Student: The target is a Tyr recombinase domain-containing protein from Bacteroides: MKSLPIKNTSLTLEETNLILKARFTITRLDKIRDIFLFSCFTGLSYNDIKNLTINNLVITPDGKYWLKIYVQKSNTPIKIPLLDISRTIIEKYRNSSNETGSLLPVPSIQKTNYYLKEVGKECKLEKHLTFNFARHTFICTIIMGNDLETSIVNKLIGRKVQGNSKITDFQLYKAMKTVSEKLKGNNIINI

The starting design is a 64-residue minibinder: MTRRQRILKRRLERALERAEIELEQYEADEENGRGGPLSEDVILYLKARVQYLRRQIRIVEEQA

Predicted structure:
């Protein structure tokens, strides 16, 4: 099985930064850009993000943000540390979240993909964006170049505990801290 | 300077070899039904990592 083209379904750091720094006066484009970026920087799928609630958010006493994720067919949650950009996005929508319970205001997949095409055009991207680009961008671009152990990556991406039950929250935190530092070094993320 | 570049290149080559071995193992497990859910995403990561490491080696070679 060799059907997953890397360059056709993921964004570069430069393309991701264009979307991050774009200013949208139209609210629904601003919202869709934020939801797309949340997926880019967390690795969560559209369905995962749509189903997040305020109850999935954990803020530790040291001020660090984590998501408690319930993997399909499992009642045991996995805690995933959040990059600062993801935290910033969550806080941007906190008032809405307090009223609705949903962590982010995610529309239908059809509307999401429709508005993503407009976001791509406004950012002058040559690629035709759909939401699948986001998770692939996390995998191929955001966490790439940090020499992460495959067991760590499996936990971040797979969310399933398959031979990875030994990976501690602290190990995940350190891995994502390394990701954050590399992103800052490239002047892409300053949060 | 040349010694530093040679050390970096060798480190990248070892990392590439390990990534290629891991990719082969994950692809074999997937074909034999031993892949977990989302194993395709870990395979995607490993393919991207192999490409990344090959590019980094090329950069070091070009600088030499």
């Amino acid at each position: 099985m060799k059907s997953l083209p890397i360059k056709n379904t993921s964004l570069t750091l430069e393309e991701t930064n264009l979307i991050l720094k774009a200013r949208f006066t139209i609210t629904r484009l601003d919202k869709i850009r934020d939801i797309f970026l949340f997926s880019c920087f967390t690795g969560l799928s559209y369905n995962d993000i749509k189903n997040l609630t305020i109850n999935n958010l954990v803020i530790t006493p040291d001020g660090k943000y984590w998501l408690k994720i319930y993997v399909q067919k499992s009642n045991t949650p996995i805690k995933i540390p959040l990059l600062d950009i993801s935290r910033t996005i969550i806080e941007k929508y906190r008032n809405s979240s307090n009223e609705t319970g949903s962590l982010l205001p995610v529309p239908s997949i059809q509307k999401t993909n429709y508005y993503l095409k407009e976001v791509g055009k406004e950012c002058k991207l040559e690629k035709h964006l759909t939401f699948n680009f986001a998770r692939h961008t996390f995998i191929c671009t955001i966490i790439m170049g940090n020499d992460l152990e495959t067991s760590i990556v499996n936990k971040l991406i797979g969310r399933k505990v398959q031979g990875n039950s030994k990976i501690t929250d602290f190990q995940l935190y350190k891995a994502m801290k390394t990701v954050s530092e590399k992103l800052k070094g490239n002047n892409i993320i300053n949060i | 300077m040349t010694r530093r570049q040679r050390i970096l290149k060798r480190r990248l080559e070892r990392a590439l070899e390990r990534a290629e071995i891991e990719l082969e193992q994950y692809e074999a497990d997937e074909e034999n039904g031993r892949g977990g859910p989302l194993s395709e995403d870990v395979i995607l990561y490993l393919k991207a990592r192999v490409q990344y490491l090959r590019r980094q080696i090329r950069i070091v070679e070009e600088q030499a």

How does it sit?

Tutor: Its second helix lays L44, Y45, A48 and Y52 across a largely hydrophobic target patch around I139, C140 and M144. Binder D41 and R49 form salt bridges with target R135 and D147, while first-helix E22 and Y26 meet target T150. All structures and outcomes here are computed, not measured.

Student: Is the R11Y+L44I+Y45N mutant predicted to bind more tightly than the start?

Tutor: No, far less tightly, and it cannot be placed reliably. Asparagine probably cannot cover target I139, I143, M144 and V153 as Y45 does, though three replacements share the result.

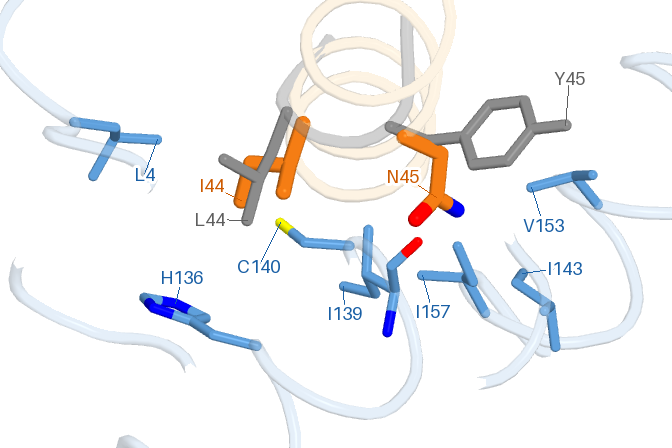
Y45N+L44I overlaid on the earlier pose near target I139 and V153, with old side chains gray, new ones orange and target residues blue. The close-ups each come from a single predicted structure, whose polar contacts are dashed; the text follows the consensus of the predictions, so the two can differ.

Student: Does L44I alone lose predicted affinity?

Tutor: No, affinity is about preserved. Isoleucine keeps target I6 but leaves H136, I139 and C140. That tolerance points to Y45N or R11Y behind the previous loss. L44 stays.

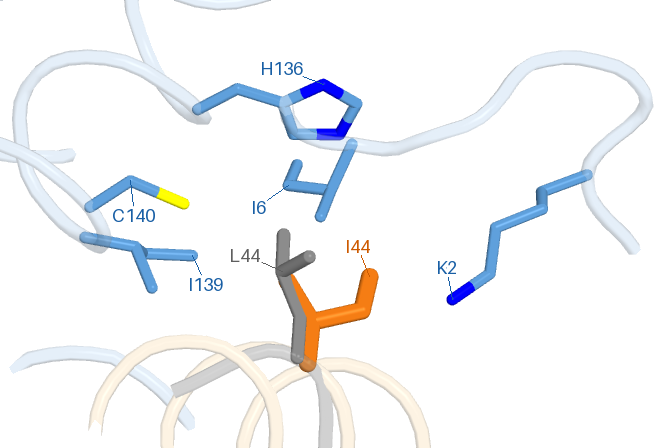
L44I near target I6, H136, I139 and C140.

Student: Tell me whether A15L affects modelled binding.

Tutor: It seems to: binding improves, making this the running best. The first-helix alanine has no steady contact, and leucine only grazes target D147. Binder L38 and D41 gain packing against target R159 and R135, so the benefit may be indirect.

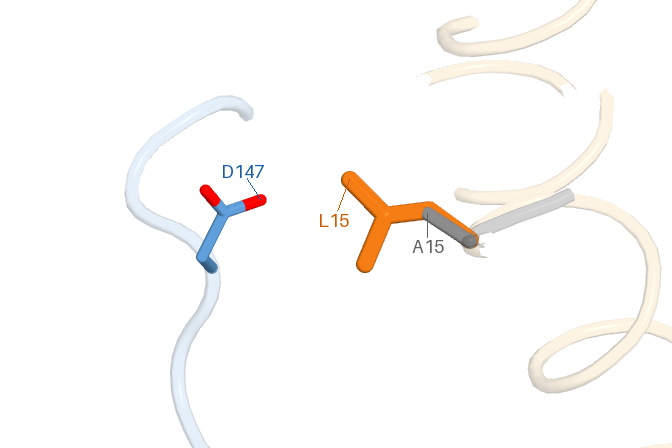
A15L near target D147.

Student: Should D41Q bind more tightly than the running best?

Tutor: No, less tightly, by prediction. Glutamine rests against target R135 and I157 but gives up the R135 salt bridge and I139 contact. Either loss could matter.

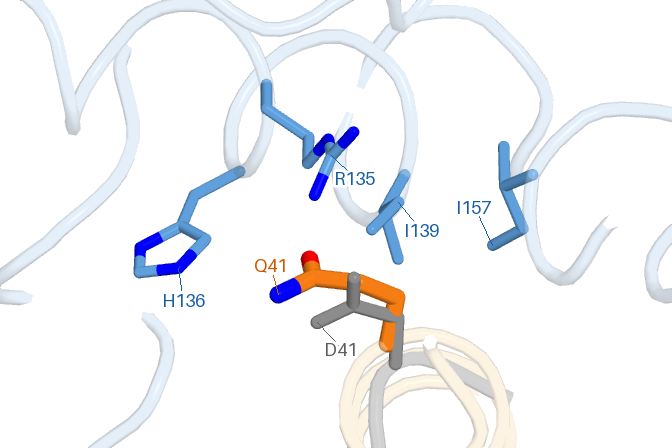
D41Q near target R135, I139 and I157.

Student: Does L38G+A48T+Q63A lose computed affinity?

Tutor: No, it gains affinity and becomes the running best. T48 adds target M144 to alanine's C140 contact. Loop position 38 sheds its packing, but the backbones of binder G35 and P37 now hydrogen-bond to target R159, perhaps because glycine frees the loop. Position 63 has no steady contact either way. No replacement earns sole credit.

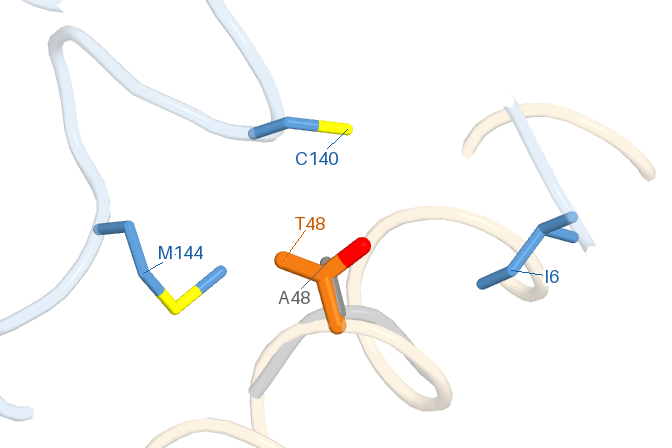
A48T near target C140 and M144.

Student: Does S39L+V42I+Y45W affect predicted binding?

Tutor: It doesn't appear to, so none is kept. I42 extends valine's R159 contact to target T150, V153, N154 and I157. W45 retains tyrosine's packing but loses its hydrogen bond to the target's L148 backbone, and position 39 still only brushes target R159. Gains and losses may cancel.

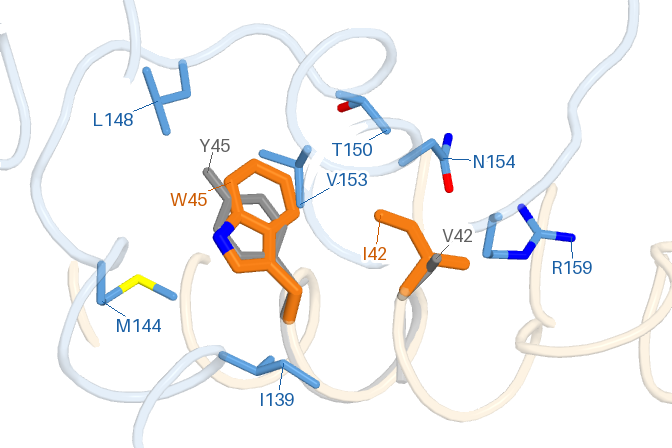
Y45W+V42I near target M144, L148 and V153.

Student: Is R18N+Y26N+T48M expected to bind more tightly?

Tutor: No, less tightly. Position 26 trades target T150 and N154 for a hydrogen bond to R159, which loses its bond to binder P37. M48 adds target K7, while position 18 has no steady partner either way. Losing the aromatic ring is one plausible cost.

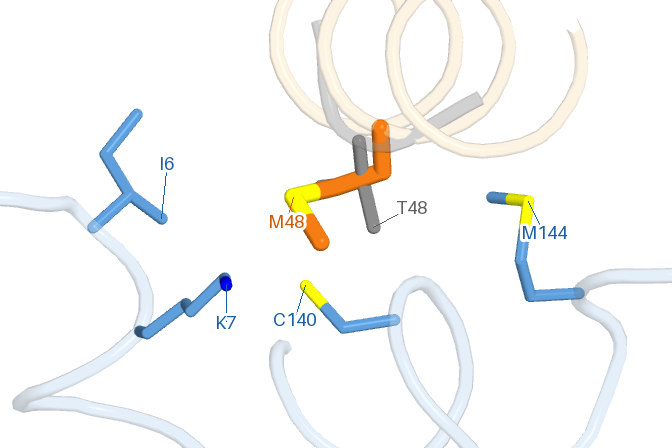
T48M near target K7, C140 and M144.

Student: Does S39I+V42I+R49Y lose modelled affinity?

Tutor: No, it gains affinity, and all three carry forward. Y49 exchanges the salt bridge with target D147 for packing and a hydrogen bond, keeping M144. I42 spreads as before, binder G38 hydrogen-bonds to target R159, and I39 stays peripheral. Since V42I also appears in a neutral mutant, its companions probably matter.

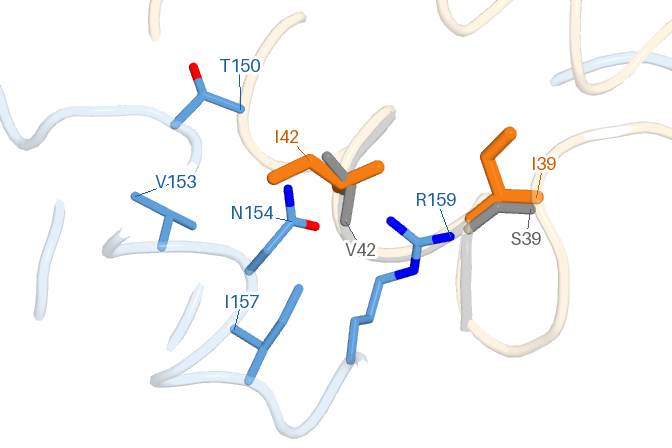
V42I+S39I near target V153, I157 and R159.

Student: Tell me whether E22M+E27S+L53M changes computed binding.

Tutor: It seems to: binding weakens greatly, with no dependable pose. Methionine cannot reproduce E22's hydrogen bond to target T150. That is the likeliest cause, since binder E27 and L53 only skim the target.

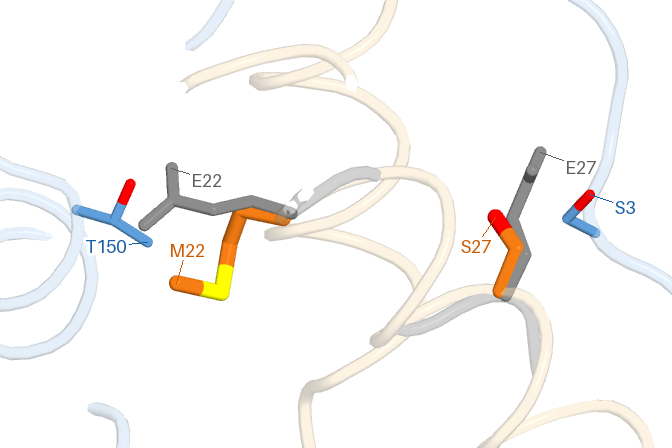
E22M+E27S overlaid on the earlier pose near target S3 and T150.

Student: Is P37A+I42F+L44R predicted to bind more tightly?

Tutor: No, far less tightly. A37 keeps its backbone bond, but F42 loses target R159, and R44 leaves target I139 while hydrogen-bonding to T9 and H136. Binder Y26 and Y49 lose hydrogen bonds too. Added bulk and charge may unsettle the hydrophobic face.

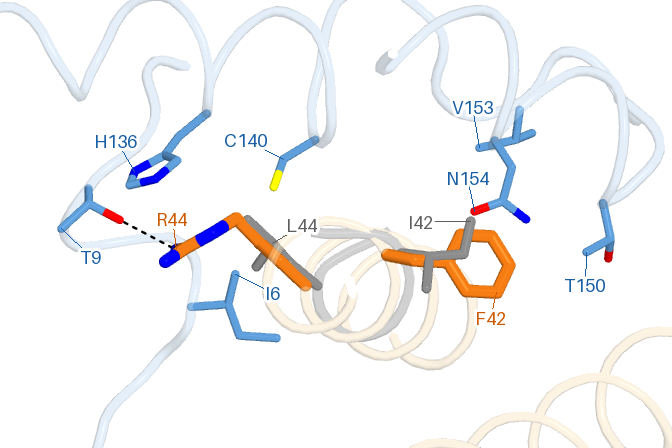
I42F+L44R near target T9, H136 and V153.

Student: Does E27Q cost any predicted affinity?

Tutor: No, affinity is about preserved. Only a glancing contact with target S3 disappears. E27 stays.

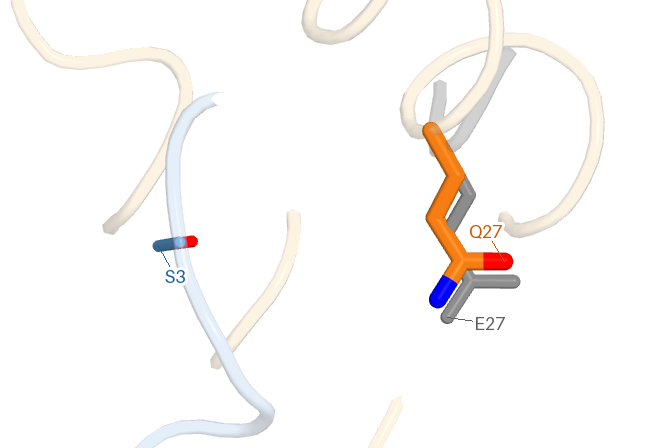
E27Q near target S3.

Student: Does E22D+G35W+T48W affect modelled binding?

Tutor: It seems to: binding weakens greatly, and the pose shifts. W48 leaves target M144 and reaches L4, I6 and K7, while binder positions 35 and 38 lose their bonds to target R159. D22 still bonds to target T150, so suspicion falls on the bulky tryptophans.

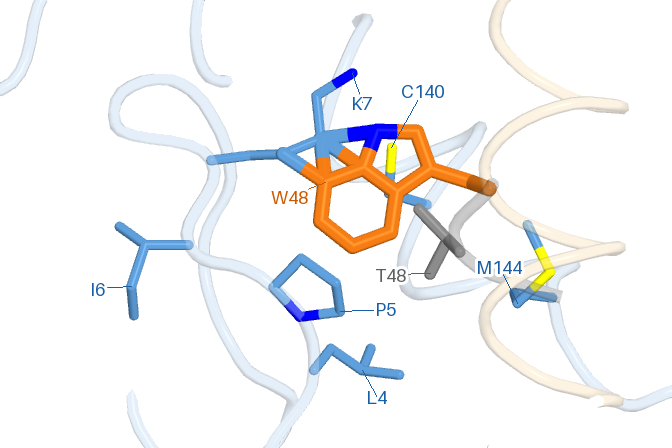
T48W near target L4, I6, K7 and C140.

Student: Is E30D expected to bind more tightly?

Tutor: No, about as tightly. Shortening this first-helix side chain removes only a faint touch on target K2. E30 stays.

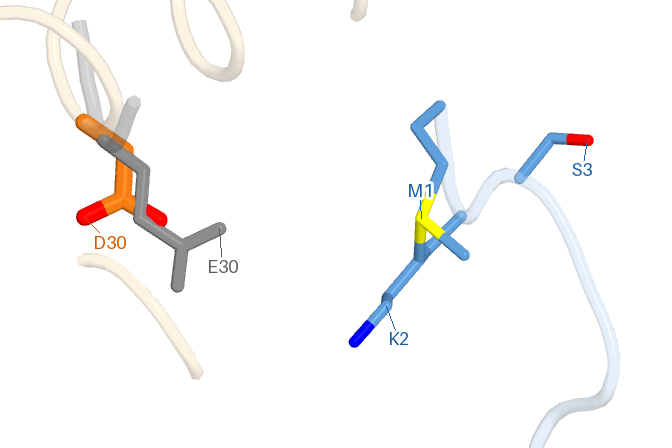
E30D near target K2.

Student: Does E22I+I42Q+Y45L lose computed affinity?

Tutor: Yes, a great deal, and the binder sits differently. I22 leaves target T150 for L4, C140 and M144, while positions 42 and 45 move toward target P5. Together the replacements apparently erase the polar and hydrophobic pattern that orients the helices.

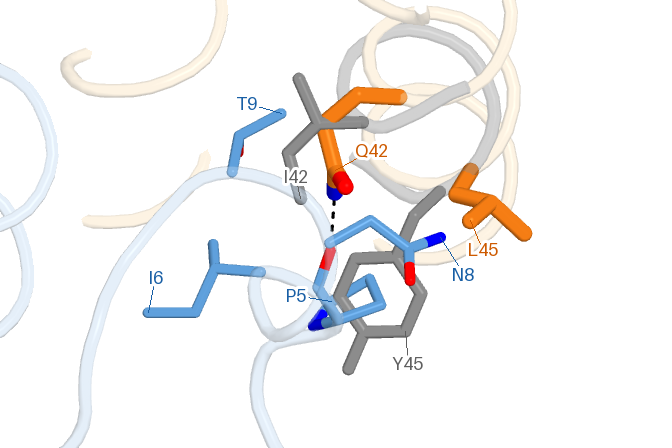
I42Q+Y45L near target P5, I6 and T9, with the old binder overlaid on the new pose.

Student: Tell me whether L15R+I39D+L44M affects predicted binding.

Tutor: It seems to: binding weakens. R15 gains a salt bridge with target D147, but binder R11 loses its own. M44 keeps leucine's contacts. D39 loses touch with target R159, as do the backbone bonds from binder G35 and G38, so a disturbed loop may be responsible.

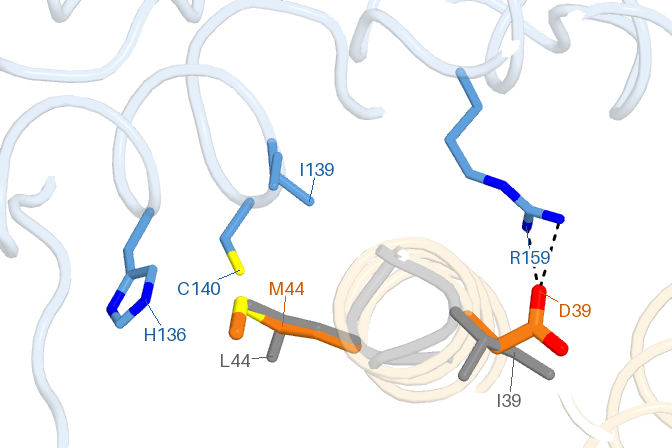
L44M+I39D near target I139, C140 and R159.

Student: Is D41W modelled to bind more tightly?

Tutor: No, about as tightly, so D41 stays. Tryptophan lies against target R135, H136 and I139. That packing may offset the lost salt bridge, whereas glutamine forfeits I139 as well.

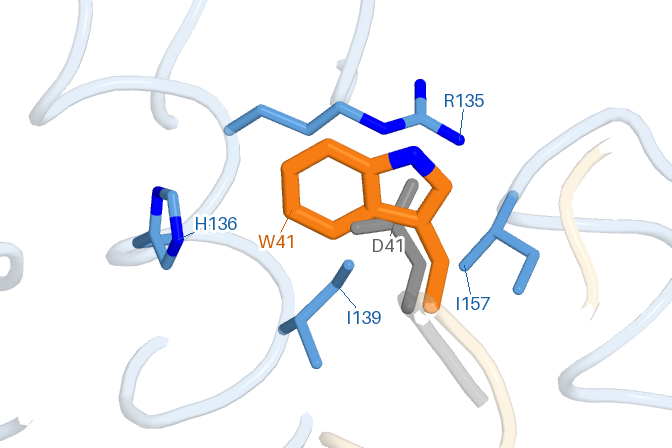
D41W near target R135, H136 and I139.

Student: Does G35R+G38Y+I42Y lose predicted affinity?

Tutor: Yes, affinity is lost. Y38 packs broadly, including against target K73 and R135, but both glycines' bonds to target R159 vanish. Y42 keeps only target V153 and N154, and binder E22 and Y26 lose their hydrogen bonds. The larger side chains may crowd the fit.

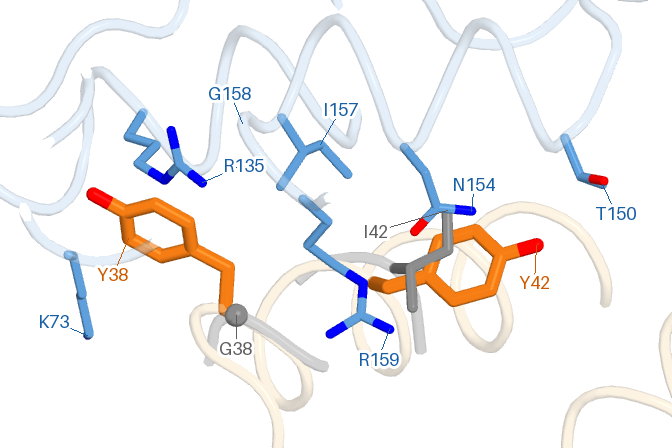
I42Y+G38Y near target K73, N154 and R159.

Student: Which design is best overall?

Tutor: The one carrying A15L+L38G+S39I+V42I+A48T+R49Y+Q63A, predicted to bind far better than the start: MTRRQRILKRRLERLLERAEIELEQYEADEENGRGGPGIEDIILYLKTYVQYLRRQIRIVEEAA

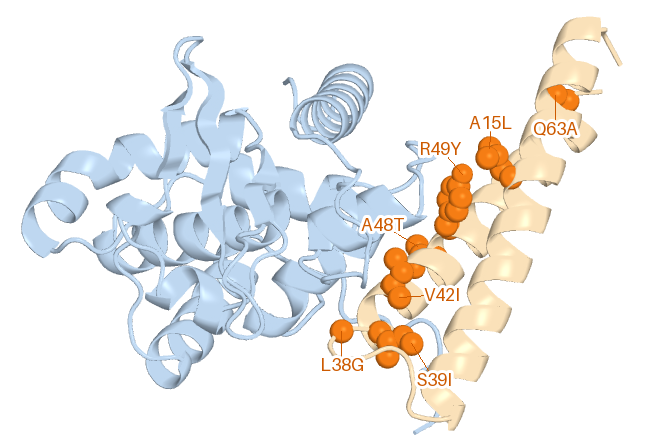
The final complex, target pale blue and binder pale orange, with side chains that differ from the start as orange spheres.

Student: What does this target want from a binder?

Tutor: The predictions favor a largely hydrophobic second helix over target I139, C140, M144 and V153: isoleucine at 42, leucine or isoleucine at 44, an aromatic at 45, compact threonine at 48, and tyrosines at 49 and 52. Around it, they favor aspartate or tryptophan at 41 beside target R135, E22 and Y26 hydrogen-bonding to target T150 and N154, and loop glycines at 35 and 38 offering their backbones to target R159. Binder positions 27 and 30 tolerate conservative replacements.

They disfavor glutamine at 41 and, though only in combined mutants, hydrophobic residues at 22, ring loss at 26 or 45, aromatics at 42, arginine at 44, and bulk at 35, 38 or 48.